Engineer: The target is a DUF1292 domain-containing protein from Erysipelotrichales: MKKLQSITMDGEEFLVIGIFTVEEKDYIALVKDKNIYLYQYQGHKDGTFEAFDIEDDDEFAAVVQEFEYIESNQLWDE

The starting design is a 78-residue minibinder: GNVVEYGESKYNLDEDKDYYIYFKEEAAKKYQFMDLDVIENAVYATDVWEIGNLLFFEYDDSTVMIPVSDVDKIEEIN

A model of the two together, with the target as the first chain:
């Protein structure tokens, strides 16, 4: 069970589900308006981060597959 | 875009209604920070919605996310 934290991106508020890795890249899962969004995630040493659109369709499909695996197996943590 | 698509939800939830969420007995131990009904292992929840294998609701001024697999049943409050 997880209490979600909010972030603001481009003036829009999202809730954070979690961060995960696929093929050595990090991704972040967010919630807005009862939809789940996946972005590429890049964290910085100073505690800031950047999120980028996943533009490649094959990359997005692989990221969705891993997200659903994590979701189905309750592997969200830390 | 970056929106994850899901099929049909397990529960027919109405965003304008409140619900009593009953947890499976073994799962209830994970939710000790909520005001669980000691006899029924249940919580009063608002803004309840489901996507994929996840259930979201407002509790104690926070959005909470739990796996649907922890839920025994959900009852509408009238």
């Amino acid at each position: 069970m997880k209490k979600l934290q909010s972030i603001t991106m481009d003036g829009e508020e999202f809730l954070v589900i979690g961060i995960f890795t696929v093929e050595e890249k990090d991704y972040i899962a967010l919630v807005k308006d009862k939809n789940i969004y996946l972005y590429q995630y890049q964290g910085h040493k100073d505690g800031t981060f950047e999120a980028f659109d996943i533009e490649d369709d094959d990359e997005f499909a692989a990221v969705v597959q891993e997200f659903e695996y994590i979701e189905s197996n309750q592997l969200w943590d830390e | 875009g970056n929106v994850v698509e899901y099929g049909e939800s397990k529960y027919n939830l109405d965003e304008d209604k409140d619900y009593y969420i009953y947890f499976k007995e073994e799962a209830a131990k994970k939710y000790q920070f909520m005001d669980l009904d000691v006899i029924e292992n249940a919580v009063y929840a608002t803004d309840v919605w489901e996507i994929g294998n996840l259930l979201f609701f407002e509790y104690d001024d926070s959005t909470v996310m739990i796996p649907v697999s922890d839920v025994d049943k959900i009852e509408e409050i009238n």

Where do they meet?

Analyst: The binder's N-terminal loop makes backbone hydrogen bonds with target strand residues I36 and L38, and its fifth strand pairs with the target's K2 and L4. Side chains from its third, fourth and fifth strands cover the target's hydrophobic L4, I17, V31 and I36. All structures and binding outcomes here are computer predictions, not measurements. Each mutant is compared with the baseline, the best design so far.

Engineer: Should I expect M34->E to leave binding intact, or change it?

Analyst: Leave it intact, by prediction. M34, in the binder's first helix, rests against the target's M1. Glutamate gives up that contact, which appears dispensable. A tie leaves the baseline unchanged.

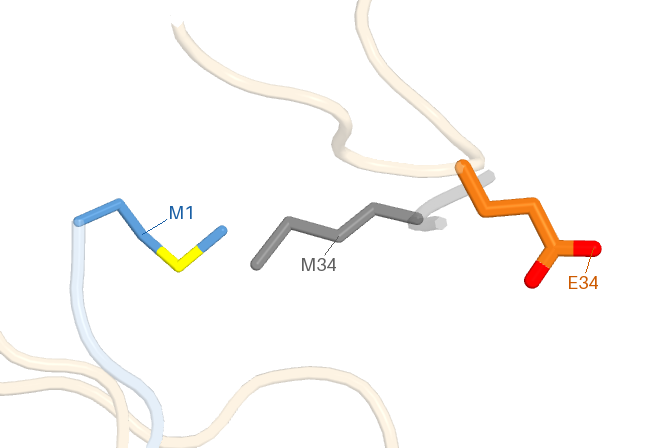
M34->E beside target M1, with the old side chain gray, the new one orange and the target residue blue. These views use one predicted model apiece and draw its polar contacts as dashes; some don't hold up in repeat predictions, and the text doesn't count them.

Engineer: Is binding preserved, improved or reduced following Y31->P?

Analyst: Preserved in the model, so the baseline stays. Binder helix positions 31 and 34 both lose the target's M1, while the binder's Q32 picks it up. Proline tends to disturb helices, but that replacement contact may compensate.

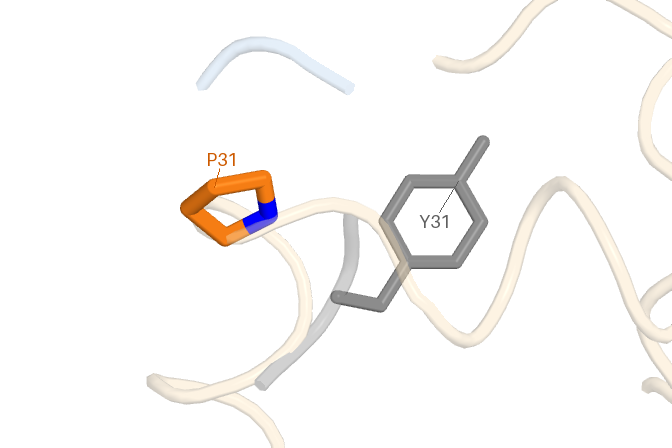
Y31->P, with the old binder laid onto the new pose.

Engineer: Does the F56->Y mutant bind more tightly or more loosely than the baseline?

Analyst: More loosely, the prediction says, so F56 stays. Either ring on the binder's fourth strand touches the target's L4 and V31, and tyrosine's hydroxyl may be costly in such nonpolar surroundings. Elsewhere, contacts form with the target's K3 and K34, but binder N53 loses its hydrogen bond to target S72.

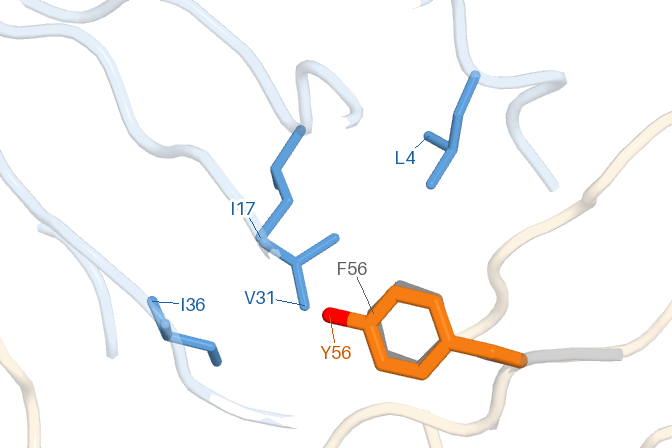
F56->Y among target L4, I17, V31 and I36.

Engineer: Would V4->G make a stronger or weaker binder?

Analyst: Neither; predicted binding is comparable. Binder position 4 loses its backbone bond to target I36 and its packing against target I36, L38 and V64. The loop seems to compensate by shifting register: binder G1 and V3 now make the backbone bonds to target L38 and I36.

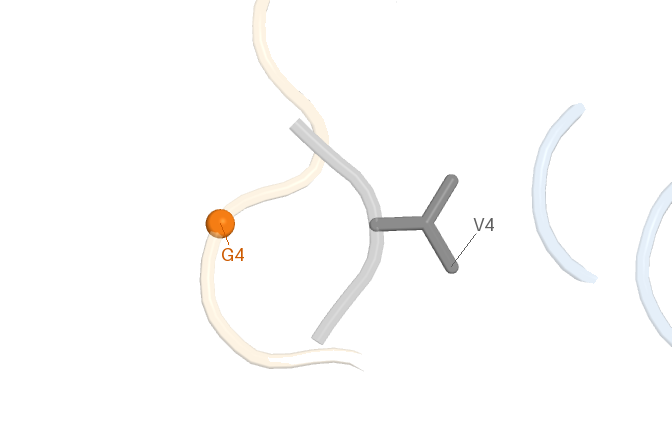
V4->G, with the old binder superimposed on the new pose.

Engineer: Consider M34->I. Does it raise, lower or preserve binding?

Analyst: It preserves predicted binding. Although hydrophobic, isoleucine lets go of the target's M1 just as glutamate does, while binder S62 gains contact with target K3. The baseline keeps methionine.

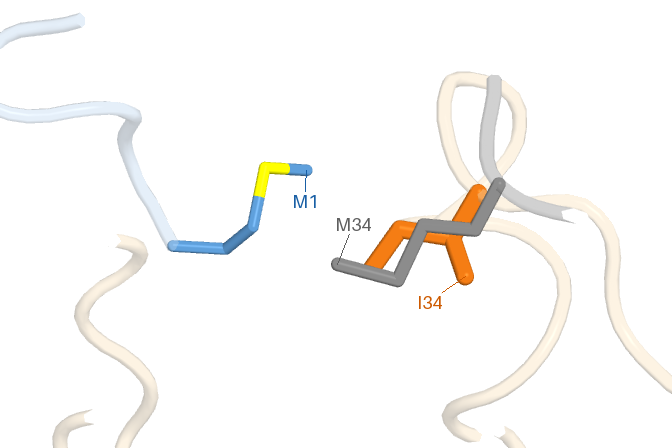
M34->I near target M1.

Engineer: Can the W49->F mutant out-bind the baseline?

Analyst: Yes, it is predicted to, and it becomes the baseline. The smaller ring on the binder's third strand still meets the target's V31 and K34, and binder I51 now reaches that lysine too. Binder N53 loses its packing against target E71 and its bond to target S72. Phenylalanine may let its neighbours settle closer while still covering the nonpolar surface.

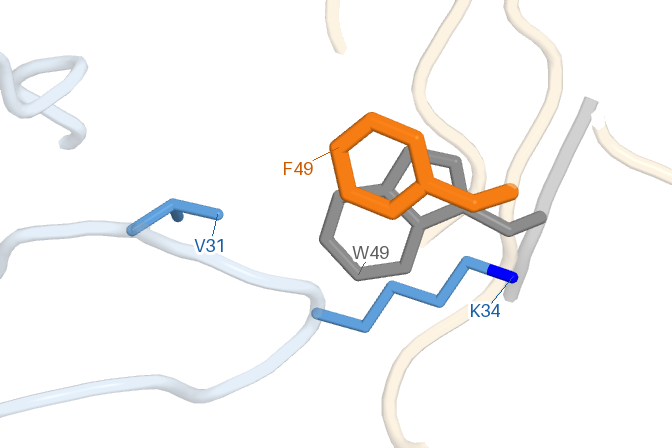
W49->F against target V31 and K34.

Engineer: Should I expect I51->V to change binding?

Analyst: Expect it to stay intact, so I51 remains. Valine is one carbon shorter but is also a branched residue suited to strands, and it keeps the contacts with the target's K34, N35 and I36.

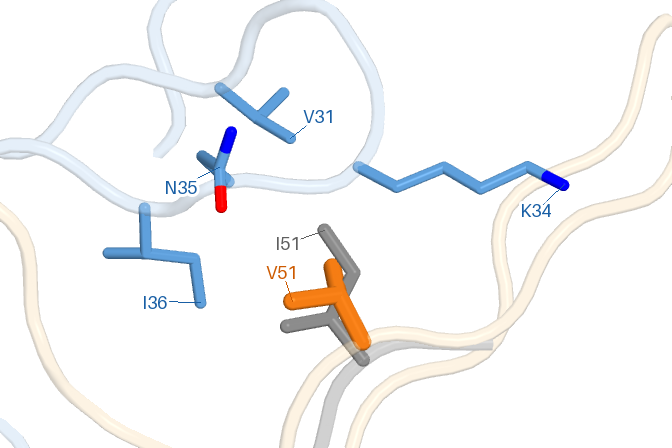
I51->V with target V31, K34, N35 and I36.

Engineer: Is binding preserved, improved or reduced after M65->H?

Analyst: Reduced, as modelled, so M65 stays. This fifth-strand methionine lies against the target's K2, L4 and I17. Histidine keeps the latter two, touches target W76 and forms hydrogen bonds with target E71 and Q74. However, the backbone bonds from binder positions 65 and 63 to target K2 and L4 disappear. The new contacts probably cannot repay that lost strand pairing.

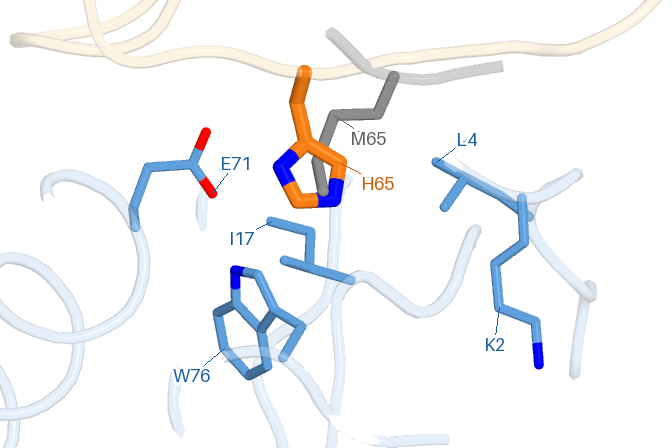
M65->H among target K2, L4, I17, E71 and W76.

Engineer: Does F56->M bind more tightly or more loosely than the baseline?

Analyst: More loosely in the prediction, and it is dropped. Methionine reaches the same target residues as phenylalanine, L4, I17 and V31, and contacts even appear elsewhere, so contacts alone don't explain it. Taken with tyrosine, it suggests a preference for a rigid, wholly nonpolar ring.

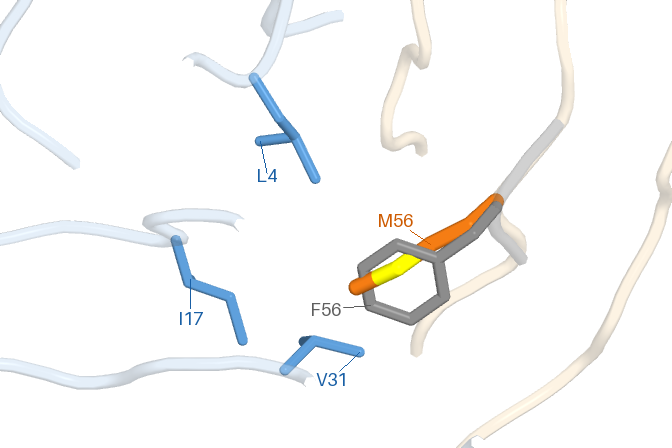
F56->M against target L4, I17 and V31.

Engineer: With D70->E, would you call the binder stronger or weaker?

Analyst: Neither; computed binding is much as before. Both acidic residues only graze the target's Q74 from this binder loop, so the extra length adds no firm contact.

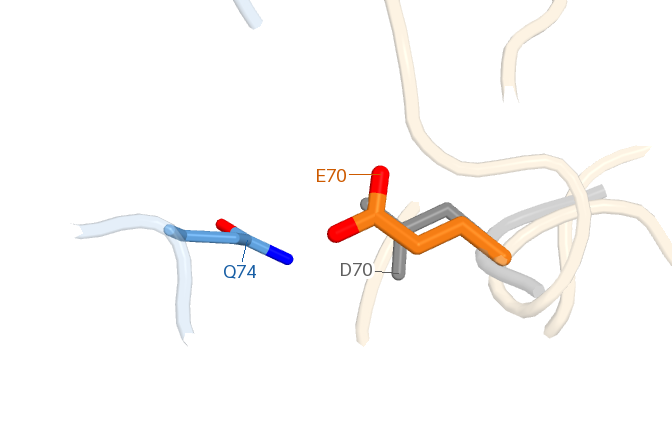
D70->E near target Q74.

Engineer: Consider D35->G. Does it raise, lower or preserve binding?

Analyst: It raises predicted binding and joins the baseline. Neither residue at this loop position holds a lasting contact with the target, but the binder's adjacent L36 now meets target M1. The benefit may be indirect, through glycine's backbone freedom or the removal of a charge.

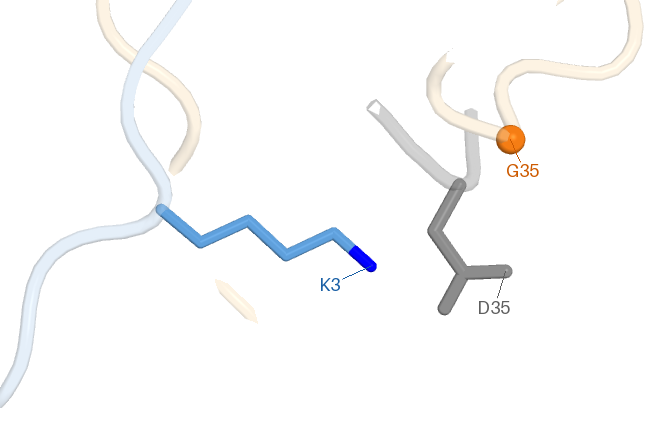
D35->G near target K3.

Engineer: Can P67->V + D70->Q out-bind the baseline?

Analyst: No, it is a predicted tie, and neither substitution is kept. Valine on the binder's fifth strand rests against the target's Q74 as proline does, and position 70 still only brushes that residue.

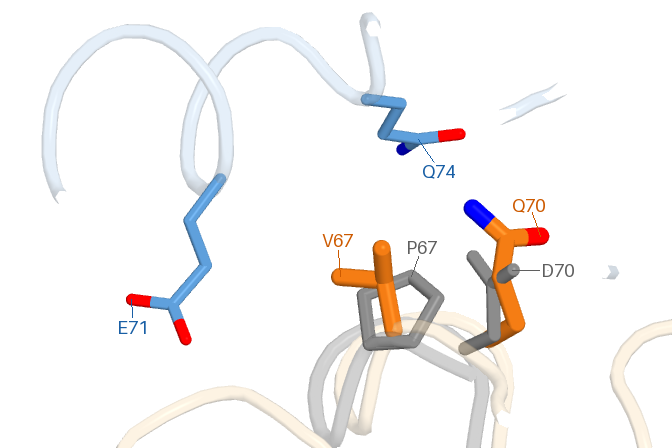
P67->V + D70->Q beside target E71 and Q74.

Engineer: Should I expect E5->N to leave binding intact, or change it?

Analyst: Leave it intact, according to the model. Neither side chain in this binder loop engages the target consistently. The binder's Y6 loses contact with target I36, at no evident cost.

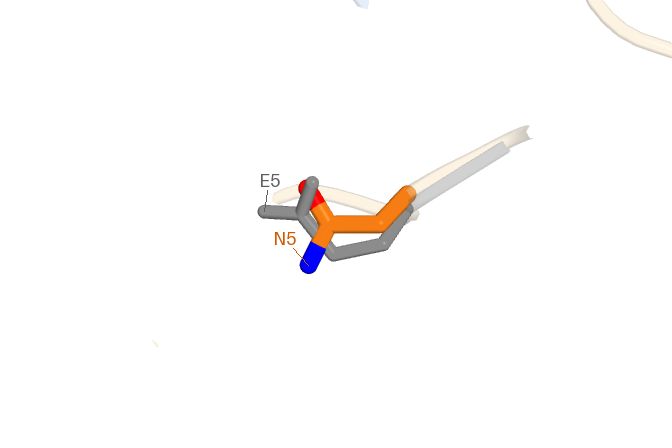
E5->N in close-up.

Engineer: Is binding preserved, improved or reduced following I51->V + G52->A?

Analyst: Improved in the prediction, and both enter the baseline. Binder V51 keeps target K34 and I36 but releases N35. In the adjoining loop, A52 meets target I36 and F67, where glycine has no stable contact. Binder Y6 gains target F67 and a hydrogen bond to E68, binder V4 trades packing against target I36 for F60, and the salt bridge from binder E15 to target K34 goes.

Since I51->V alone ties on an earlier baseline, alanine's methyl filling a hydrophobic gap is a plausible cause, but the pair may act together.

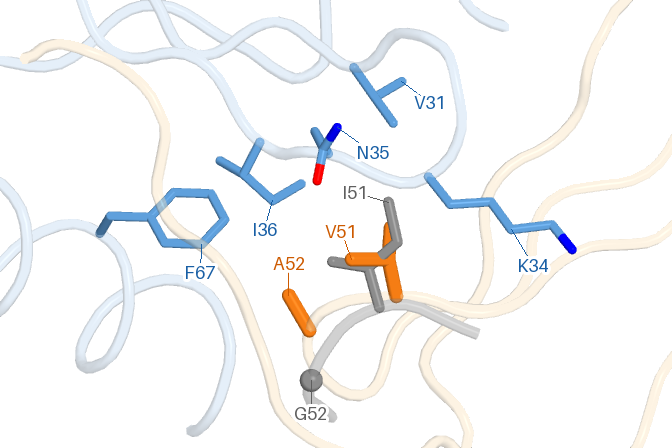
I51->V + G52->A with target V31, K34, N35, I36 and F67.

Engineer: Does the Y20->L mutant bind more tightly or more loosely?

Analyst: Neither; it is expected to bind about as well. This position on the binder's first strand makes no sustained target contact with either residue, and tyrosine stays.

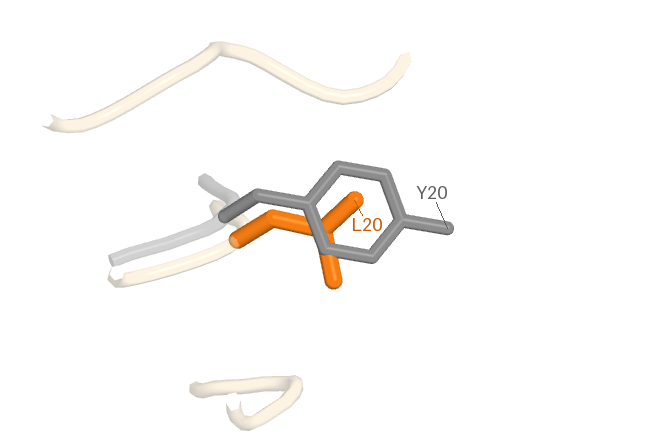
Y20->L in close-up.

Engineer: Would V4->A give a stronger or weaker binder?

Analyst: Neither; modelled binding is comparable. Alanine loses valine's contacts with the target's L38, F60 and V64, but touches target I36 and keeps the backbone bond to it. Together with the glycine mutant, this suggests that the loop's backbone pairing matters more than this side chain.

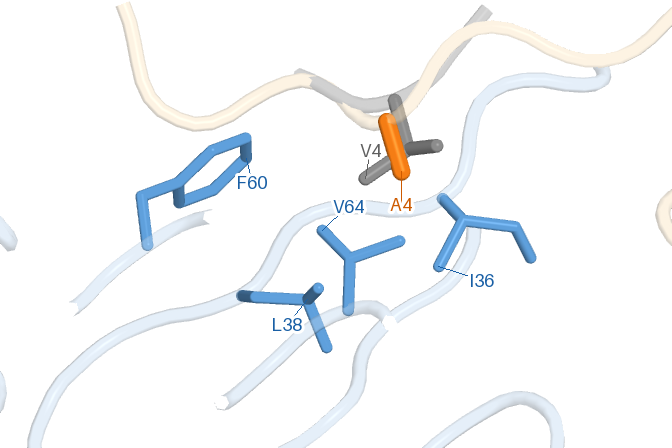
V4->A among target I36, L38, F60 and V64.

Engineer: Consider M34->E on the present baseline. Does it raise, lower or preserve binding?

Analyst: It again preserves predicted binding. This time glutamate stays against the target's M1 and adds a hydrogen bond to its backbone. That bond may merely replace one with water, and the baseline keeps M34.

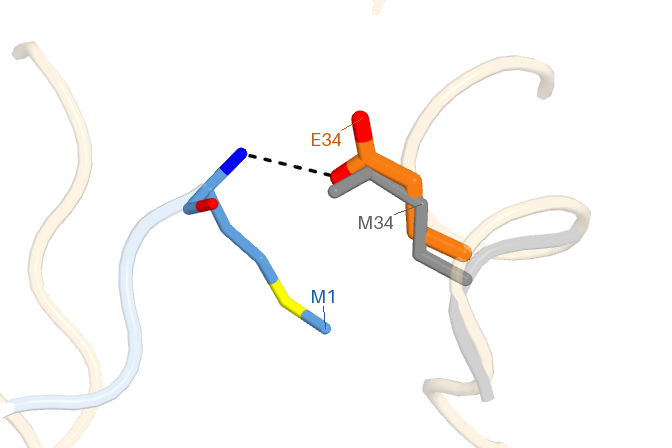
M34->E next to target M1.

Engineer: Can I66->Y out-bind the baseline?

Analyst: No, it is predicted to fall short, so I66 stays. Both residues on the binder's fifth strand touch target M1. The mutant gains contacts at target K2 and K3, including a salt bridge from binder D60 to K3. Yet binder V4 loses target V64, and binder Y6 loses packing against target F67 and E68. The bulkier ring may tilt the binder away from the target's helix.

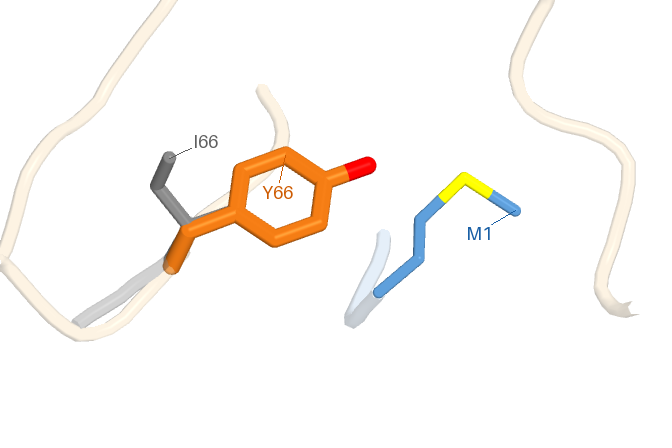
I66->Y beside target M1.

Engineer: Should I expect F49->H to leave binding intact, or change it?

Analyst: Expect a change for the worse, so F49 stays. Histidine loses phenylalanine's packing against the target's V31 and K34 and only skims target D33. A smaller, polar ring probably suits the valine and the lysine's hydrocarbon stem poorly.

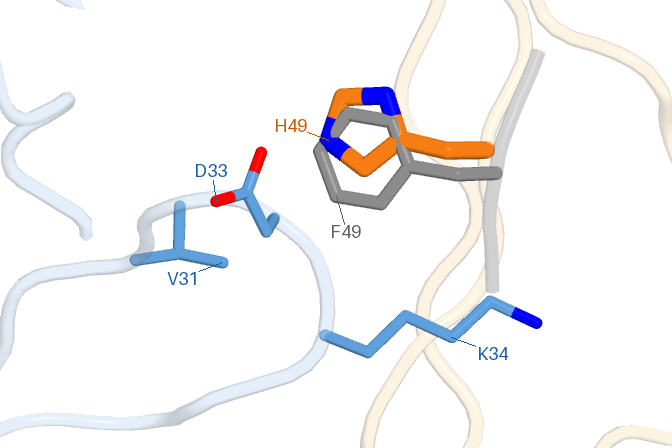
F49->H with target V31, D33 and K34.

Engineer: Which design is best overall?

Analyst: The one carrying D35->G + W49->F + I51->V + G52->A. It is predicted to bind far better than the starting design, with a confidently modelled interface.

Its sequence is: GNVVEYGESKYNLDEDKDYYIYFKEEAAKKYQFMGLDVIENAVYATDVFEVANLLFFEYDDSTVMIPVSDVDKIEEIN

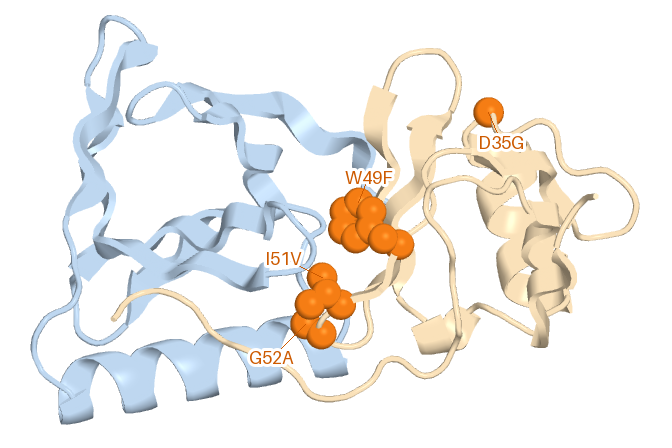
The whole final complex, with the target pale blue, the binder pale orange and the side chains that differ from the start as orange spheres.

Engineer: What does this target want from a binder?

Analyst: The predictions favor backbone pairing on both sides of a hydrophobic patch. Binder N2 and V4 pair with target L38 and I36, while binder T63 and M65 pair with target L4 and K2.

Over the patch, they favor nonpolar side chains of fitting size: phenylalanine at binder position 49 against target V31 and K34, phenylalanine at 56 against target L4, I17 and V31, and methionine at 65 against target L4 and I17. They also favor the binder's compact V51 and A52 together near target I36 and F67, its I66 beside target M1, and glycine at its loop position 35.

On the binder, they disfavor histidine at 49 or 65, tyrosine or methionine at 56 and tyrosine at 66, and tryptophan at 49 does less well than phenylalanine. The substitutions tried at 4, 5, 20, 31, 34, 67 and 70 make little predicted difference. An added hydrogen bond or salt bridge does not appear worth losing strand pairing or hydrophobic fit.